The target is ribosome-binding factor A from Pseudomonadota: MPKDYSRTQRVADQIQRELAVLIETEVKDPRVGRITITGVEVTRDYSHAKIYYTSLGNKEDRVAIEEGLQHASGFLRSQLSSRIRLRVIPQLHFIYDESVERGLYLSQLIDKATGKI

The starting nanobody, numbered sequentially along its chain: QVQLVESGGGLVQPGGSLRLSCAASGFIFRLYEINWVRQPPGKGLEWVSDILGGTGFATYADSVEGRFTIIRDNDKKMVYLQMTSLKTEDTAVYYCARGPFRRHRPNALAGLDYEGQGTQVTVSS

Modelled complex:
Amino acid sequence: MPKDYSRTQRVADQIQRELAVLIETEVKDPRVGRITITGVEVTRDYSHAKIYYTSLGNKEDRVAIEEGLQHASGFLRSQLSSRIRLRVIPQLHFIYDESVERGLYLSQLIDKATGKI
Amino acid sequence: QVQLVESGGGLVQPGGSLRLSCAASGFIFRLYEINWVRQPPGKGLEWVSDILGGTGFATYADSVEGRFTIIRDNDKKMVYLQMTSLKTEDTAVYYCARGPFRRHRPNALAGLDYEGQGTQVTVSS
């Protein structure tokens, strides 16, 4: 990594890696489904983290996914405390990242218009 | 249809206060991050603040932190921006916008939905 890579960015990258594993292996809530973490941002004091995610489900599934992630957030924060050596483990805030879904739609539209599919 | 309608702008003197409102419709409001962005005269868009749906966690641009407060009411599908200690540099058209804002990503503003007319805030003596 570049030497001027901020400590908050290193922590954010570590949280992203650990959460991806934890959500796949340890969250049994059927509401969560298959999600992909697309990014993490951490506040300067490390007290809060924004966890951006996407899924390929329909809109009705998003409510259920959001509820499942909120239900699991305390468990995930606790599991992070055993995997990441931070004095303060941030409170997790899950945010649906619509930009990936929008990018997929535009790519499909371009492919159809250009004859790729 | 996604709609975000801004109101509450006006003319104020430096040091004054205003409260902007954003009325949302056409989507499941509590699932989305809502932002305030602004366009100063002759300049590009500038991100001001956001607020998350589930937890209500809010963040602010450095230029407004301590002076502005973003508030959401999920039952009424409303977001507010309480502005205090206004400065002439706060003069802008203010828009509310739906979607994630990733502060450190290029083109982060381009991914936001802000189709309303905005509301003009003018801070002038």

Every structure and binding effect described here is a computational prediction, not a measurement.

In round 1, when it comes to F57N/R102Y, predicted binding gets much worse. In the starting design, binder Phe57 rests against target Thr43, His48 and His93. Binder Arg102 hydrogen-bonds to target Thr38, lies against Tyr52 and forms a salt bridge with Asp97. The mutant has no reliable modelled pose, and the loss cannot be divided between the two mutations. The starting sequence remains the working design.

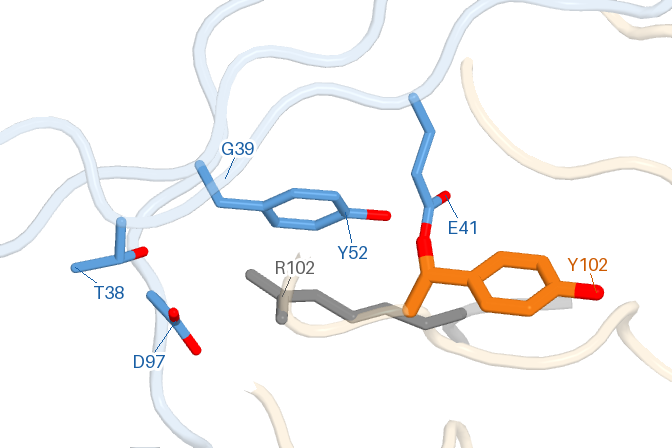
R102Y is shown with the old side chain in gray, the new one in orange, and target Thr38, Gly39, Glu41, Tyr52 and Asp97 in blue. Only one of the repeated predictions is pictured each time, with dashes for its possible hydrogen bonds; the text goes by what most predictions agree on, which may be fewer bonds.

Predicted affinity for R102E/D113E in round 2: compromised. Binder Asp113 sits near the like-charged target Glu98, and glutamate keeps that charge. At binder position 102, an acid replaces the salt-bridge partner of target Asp97. Repulsion is a plausible cost, but the mutant's placement is too uncertain to show it. Neither mutation is kept.

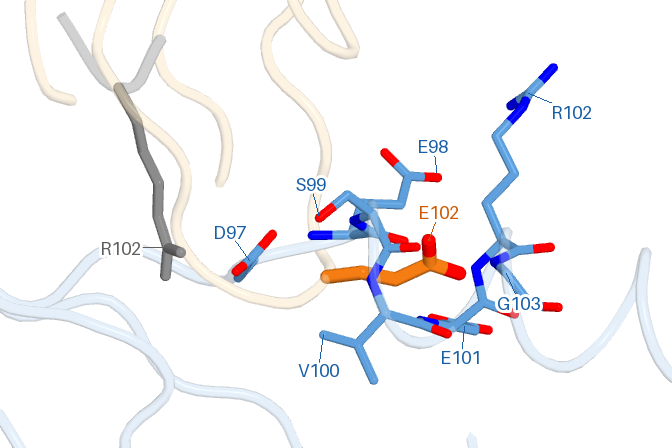
R102E is overlaid on the earlier pose, beside target Asp97 through Gly103.

The Y32H/F57S/D113W mutant of round 3 looks like a large step backward in predicted binding. It alters binder Tyr32, which hydrogen-bonds to target Arg62 and touches Glu98. It also removes the binder's Phe57 ring and puts a bulky indole at position 113. With no dependable pose, any of the three could be responsible, and all are dropped.

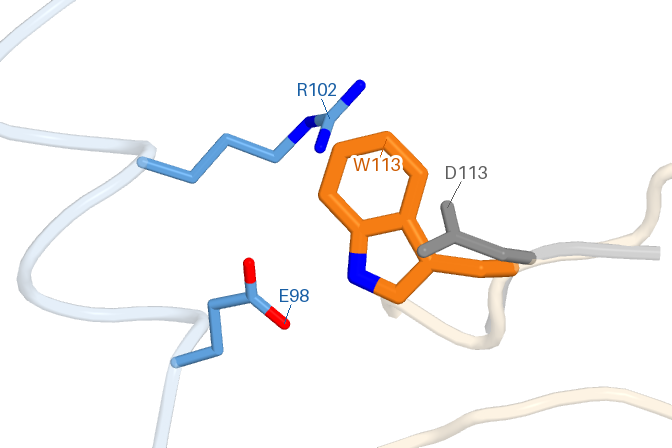
D113W is overlaid on the earlier pose, with target Glu98 and Arg102.

Introducing L31I/T59H/R102M in round 4 sharply lowers predicted affinity. Binder Leu31 fits against Arg62, Val63 and Glu66 on a target helix, while binder Thr59 only grazes target Lys50. Isoleucine branches closer to the backbone than leucine, and methionine cannot reproduce arginine's polar bonds to target Thr38 and Asp97. Either could matter, but the new contacts cannot be assigned. The working design stands.

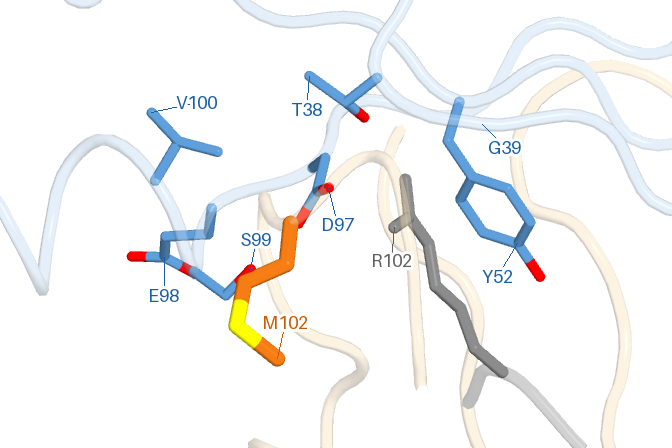
R102M is overlaid on the earlier pose, near target Thr38, Tyr52 and Asp97.

Round 5 brings R30K/F57I/R102Y, which is predicted to hurt binding badly. Binder Arg30 forms salt bridges with target Glu66 and Glu67, and lysine keeps the charge but may span the pair less well. As in round 1, the binder also gives up both Phe57 and Arg102. No trustworthy pose emerges to separate these effects, and the set is discarded.

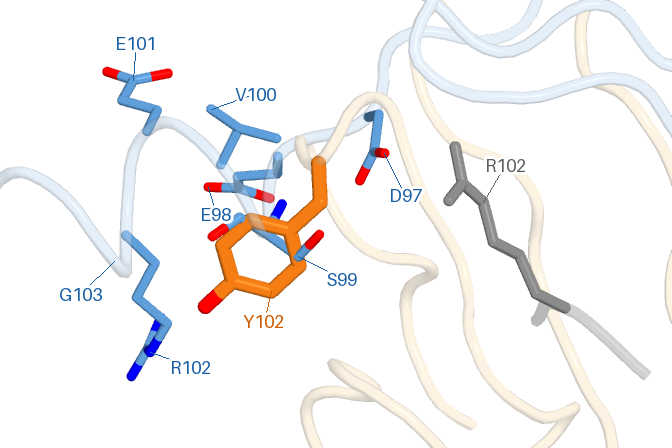
R102Y is superimposed on the earlier pose, alongside target Asp97 through Gly103.

The bottom line on R102Y/D113E in round 6 is improved predicted binding. Binder Tyr102 trades arginine's bonds to target Thr38 and Asp97 for packing against Gly39, Glu41 and Tyr52, where the absence of a side chain on glycine may leave room for a flat ring. Binder Glu113 has no steady contact, so the close approach to target Glu98 disappears. Binder Arg105 takes over the salt bridge to target Asp97, although binder Arg98 loses its own to target Glu98.

This mutant differs from that of round 2 only at position 102, so the predictions prefer tyrosine to glutamate there. It also suggests that Phe57 was the costlier loss in rounds 1 and 5. Both mutations enter the working design.

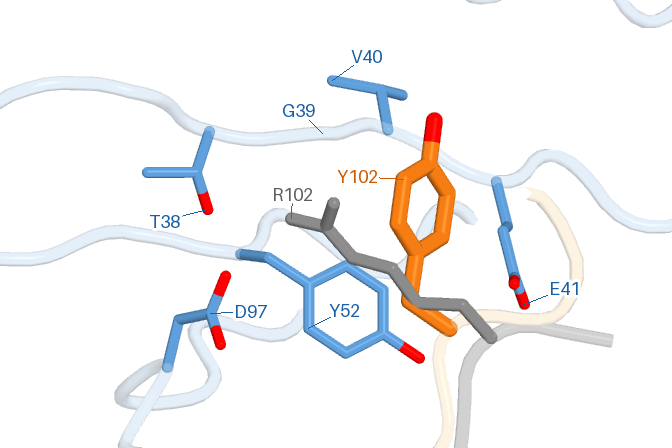
R102Y is shown with target Thr38 through Glu41, Tyr52 and Asp97.

With D50Y/P100K/Y102F in round 7, modelled binding gets much worse. The binder loses the Asp50 charge that pairs with target Lys50, along with the Tyr102 hydroxyl. A flexible lysine replaces binder Pro100, which nestles against target Tyr52, Asp97 and Glu98. A lost salt bridge or a loosened loop could explain the result, but there is no credible pose to check. None is retained.

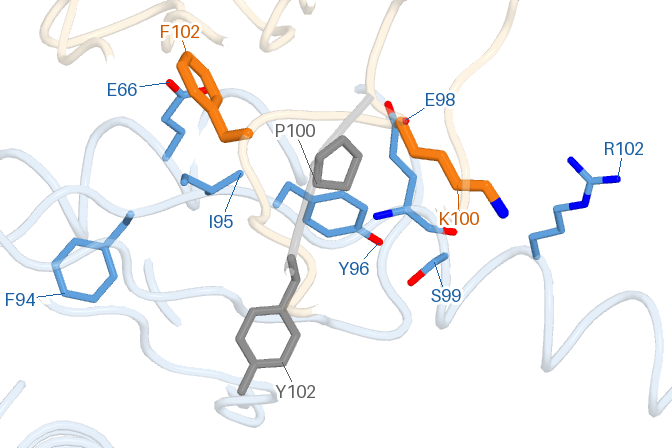
Y102F and P100K are overlaid on the earlier pose, with target residues including Phe94, Ile95, Tyr96 and Glu98.

Predicted affinity for I28T/E33L/L52F in round 8: improved. Binder Glu33 only brushes target Lys50, Tyr52 and Ile95 in the working design, whereas Leu33 packs against the latter two. Binder Phe52 keeps leucine's contacts with target His93 and Ile95 and adds Phe94. Binder Thr28 just reaches target Val63, and binder Leu31 gains a backbone-to-backbone hydrogen bond with target Tyr96. Better nonpolar coverage of the target's strands is the likely benefit, though no mutation is tested alone. All three carry forward.

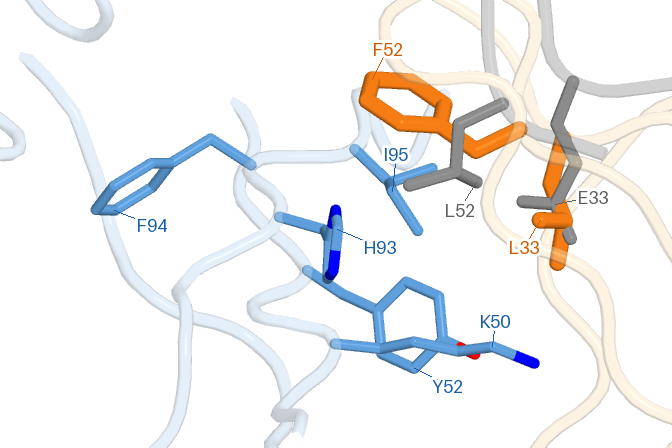
L52F and E33L are shown with target Lys50, Tyr52, His93, Phe94 and Ile95.

In round 9, the F57D/L112Y mutant looks like a major setback in the predictions. Binder Leu112 has no lasting target contact, while binder Phe57 covers target Thr43, His48, Lys50 and His93. A short, charged aspartate probably cannot replace that packing, even with a lysine nearby. The mutant cannot be placed reliably, and a cost from L112Y remains possible. Both are set aside.

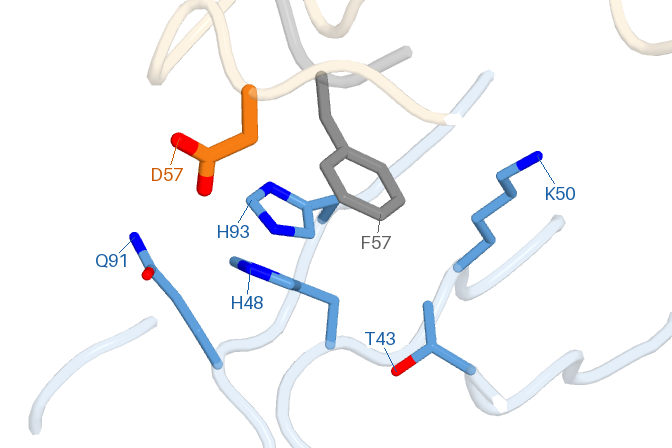
F57D is shown with target Thr43, His48, Lys50, Gln91 and His93.

Introducing Y102R/R105D in round 10 keeps predicted affinity about where it is. In the current pose, binder Tyr102 hydrogen-bonds to target Thr38 and Asp97 and touches Tyr52. The restored arginine also bonds to Thr38 and forms a salt bridge with Asp97. Binder Asp105 loses the hydrogen bond that Arg105 makes to the target's Thr38 backbone. Gains and losses may cancel, and the working design is unchanged.

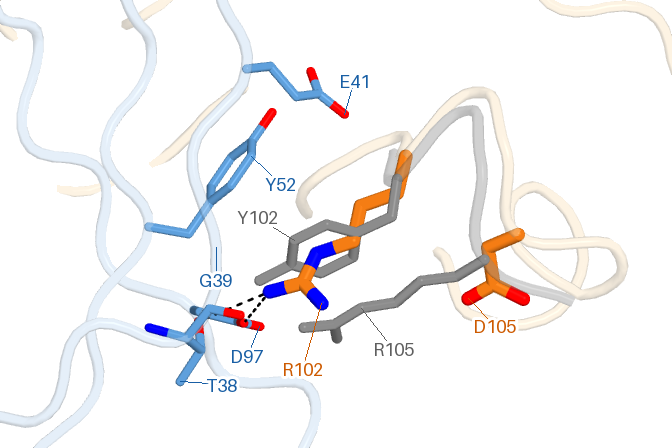
Y102R and R105D are shown with target Thr38, Gly39, Glu41, Tyr52 and Asp97.

Round 11 brings Y32M/L112D, which is predicted to hurt binding. Binder Tyr32 hydrogen-bonds to target Arg62 and lies against Tyr96 and Glu98, but Met32 holds none of these contacts. Binder Asp112 gains a backbone hydrogen bond to target Arg102. However, the pose shifts, binder Arg98 approaches that same positive residue, and binder Leu31 loses its bond to target Tyr96. Tyr32 may help set the binder's orientation, though its effect is not isolated. Neither mutation is kept.

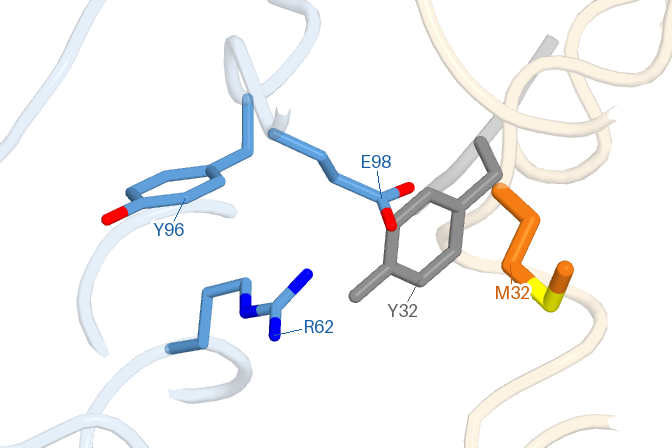
Y32M is shown with target Arg62, Tyr96 and Glu98.

The bottom line on F57L/R103K in round 12 is that predicted binding is essentially unaffected. Binder Leu57 loses target Thr43 but still covers His48, Lys50 and His93. Binder Lys103 only skims target Glu41, where Arg103 makes a backbone hydrogen bond. Position 57 therefore seems to need nonpolar bulk of a suitable shape more than an aromatic ring. The working design keeps Phe57 and Arg103.

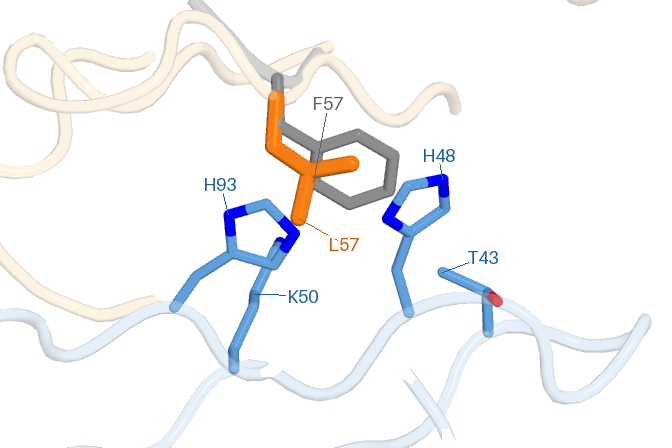
F57L is shown with target Thr43, His48, Lys50 and His93.

When it comes to F57V/G111H/E113R in round 13, computed binding gets much worse. Binder Glu113 by now forms a salt bridge with target Arg102, which an arginine would be expected to repel. Histidine adds bulk at binder position 111, near the same target residue. Valine may be too short to cover the patch under binder Phe57. Without a settled pose these remain inferences, and the set is dropped.

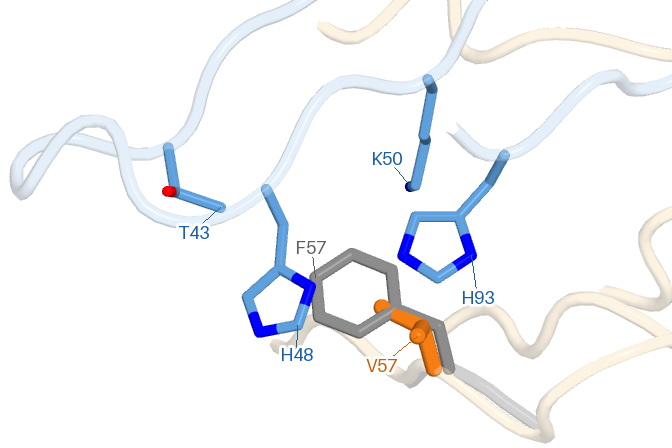
F57V is overlaid on the earlier pose, with target Thr43, His48, Lys50 and His93.

Predicted affinity for T59I/G111L in round 14: improved. Binder Ile59 exchanges threonine's hydrogen bond to target Lys50 for packing, plausibly along the lysine's nonpolar stem. Binder Leu111 makes a backbone hydrogen bond to target Arg102, which glycine scarcely reaches. Binder Gly99 and Phe101 also gain backbone hydrogen bonds, to target Glu98 and Tyr52 respectively, while binder Tyr102 loses its bonds to target Thr38 and Asp97. The long binder loop appears to reseat, but the credit belongs to the pair. Both join the working design.

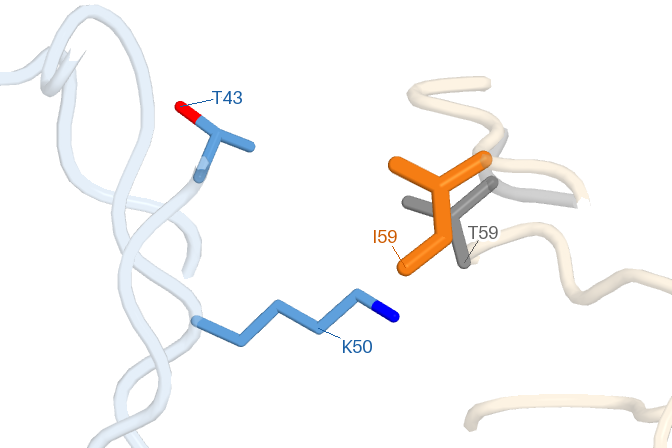
T59I is shown with target Thr43 and Lys50.

The L31K/Y32F/Y102F mutant of round 15 looks like a large step backward in modelled binding. Binder Leu31 lies against target Arg62 and Glu66, so lysine would bring a positive charge near the arginine. Binder Phe32 lacks the hydroxyl that probably supplies the hydrogen bond to target Arg62. Binder Phe102 could in principle still cover target Gly39, Glu41 and Tyr52, but no reliable pose confirms this. All three are discarded.

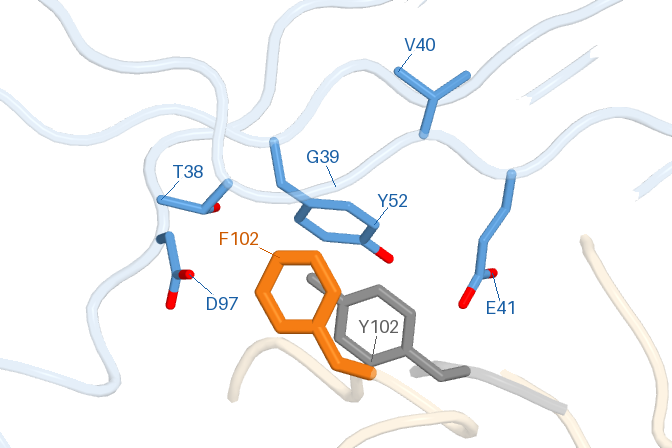
Y102F is shown with target Thr38 through Glu41, Tyr52 and Asp97.

Introducing Y102R/H104N in round 16 lowers predicted affinity. Binder Arg102 retains contact with target Tyr52 and pairs with Asp97, but gives up tyrosine's packing on Gly39 and Glu41. Binder Asn104 loses histidine's contact with target Tyr5, and binder Leu31 and Tyr32 both let go of target Tyr96. Since Y102R is tolerated in round 10, the cost may come from H104N or from the different surrounding sequence. Neither mutation is kept.

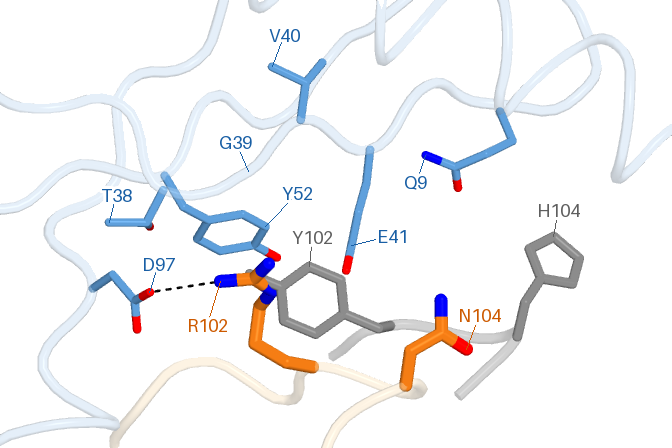
Y102R and H104N are shown with target Gln9, Thr38 through Glu41, Tyr52 and Asp97.

The best design overall is the working design from round 14, which carries I28T/E33L/L52F/T59I/R102Y/G111L/D113E. It is predicted to bind far better than the start, and its interface is modelled with confidence.

Its sequence: QVQLVESGGGLVQPGGSLRLSCAASGFTFRLYLINWVRQPPGKGLEWVSDIFGGTGFAIYADSVEGRFTIIRDNDKKMVYLQMTSLKTEDTAVYYCARGPFYRHRPNALALLEYEGQGTQVTVSS

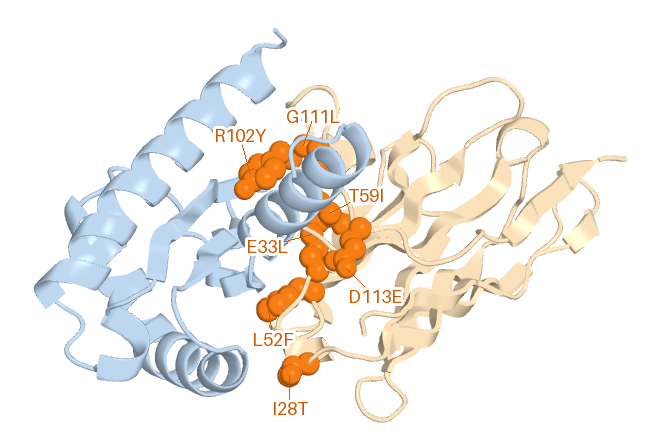
The whole final complex is shown with the target in pale blue, the binder in pale orange, and side chains that differ from the start as orange spheres.

The predictions favor a binder that covers this target's strands with nonpolar and aromatic side chains. Binder Leu33 and Phe52 together cover target Tyr52 and His93 through Ile95, and binder Ile59 lies along target Lys50. Binder position 57 does best with phenylalanine or leucine over target His48, Lys50 and His93. Binder Tyr102 suits the surface at target Gly39, Glu41 and Tyr52, with arginine an alternative in some sequences.

Around that packing, the favored design pairs charges: binder Arg30 with target Glu66 and Glu67, binder Asp50 with target Lys50, binder Asp62 with target Arg44, binder Arg98 with target Glu98, and binder Glu113 with target Arg102. It also keeps binder Leu31 and Tyr32 against target Arg62 and Tyr96, and makes backbone hydrogen bonds through binder Gly99, Phe101 and Leu111.

The predictions argue against small, polar or beta-branched residues at binder position 57, against glutamate at 102, and against replacing Leu31 or Tyr32. More tentatively, they discourage disturbing binder Asp50, Pro100 or His104, or placing a positive charge at 113. Because every round combines mutations, these cautions are firmest where the pattern recurs, above all at position 57.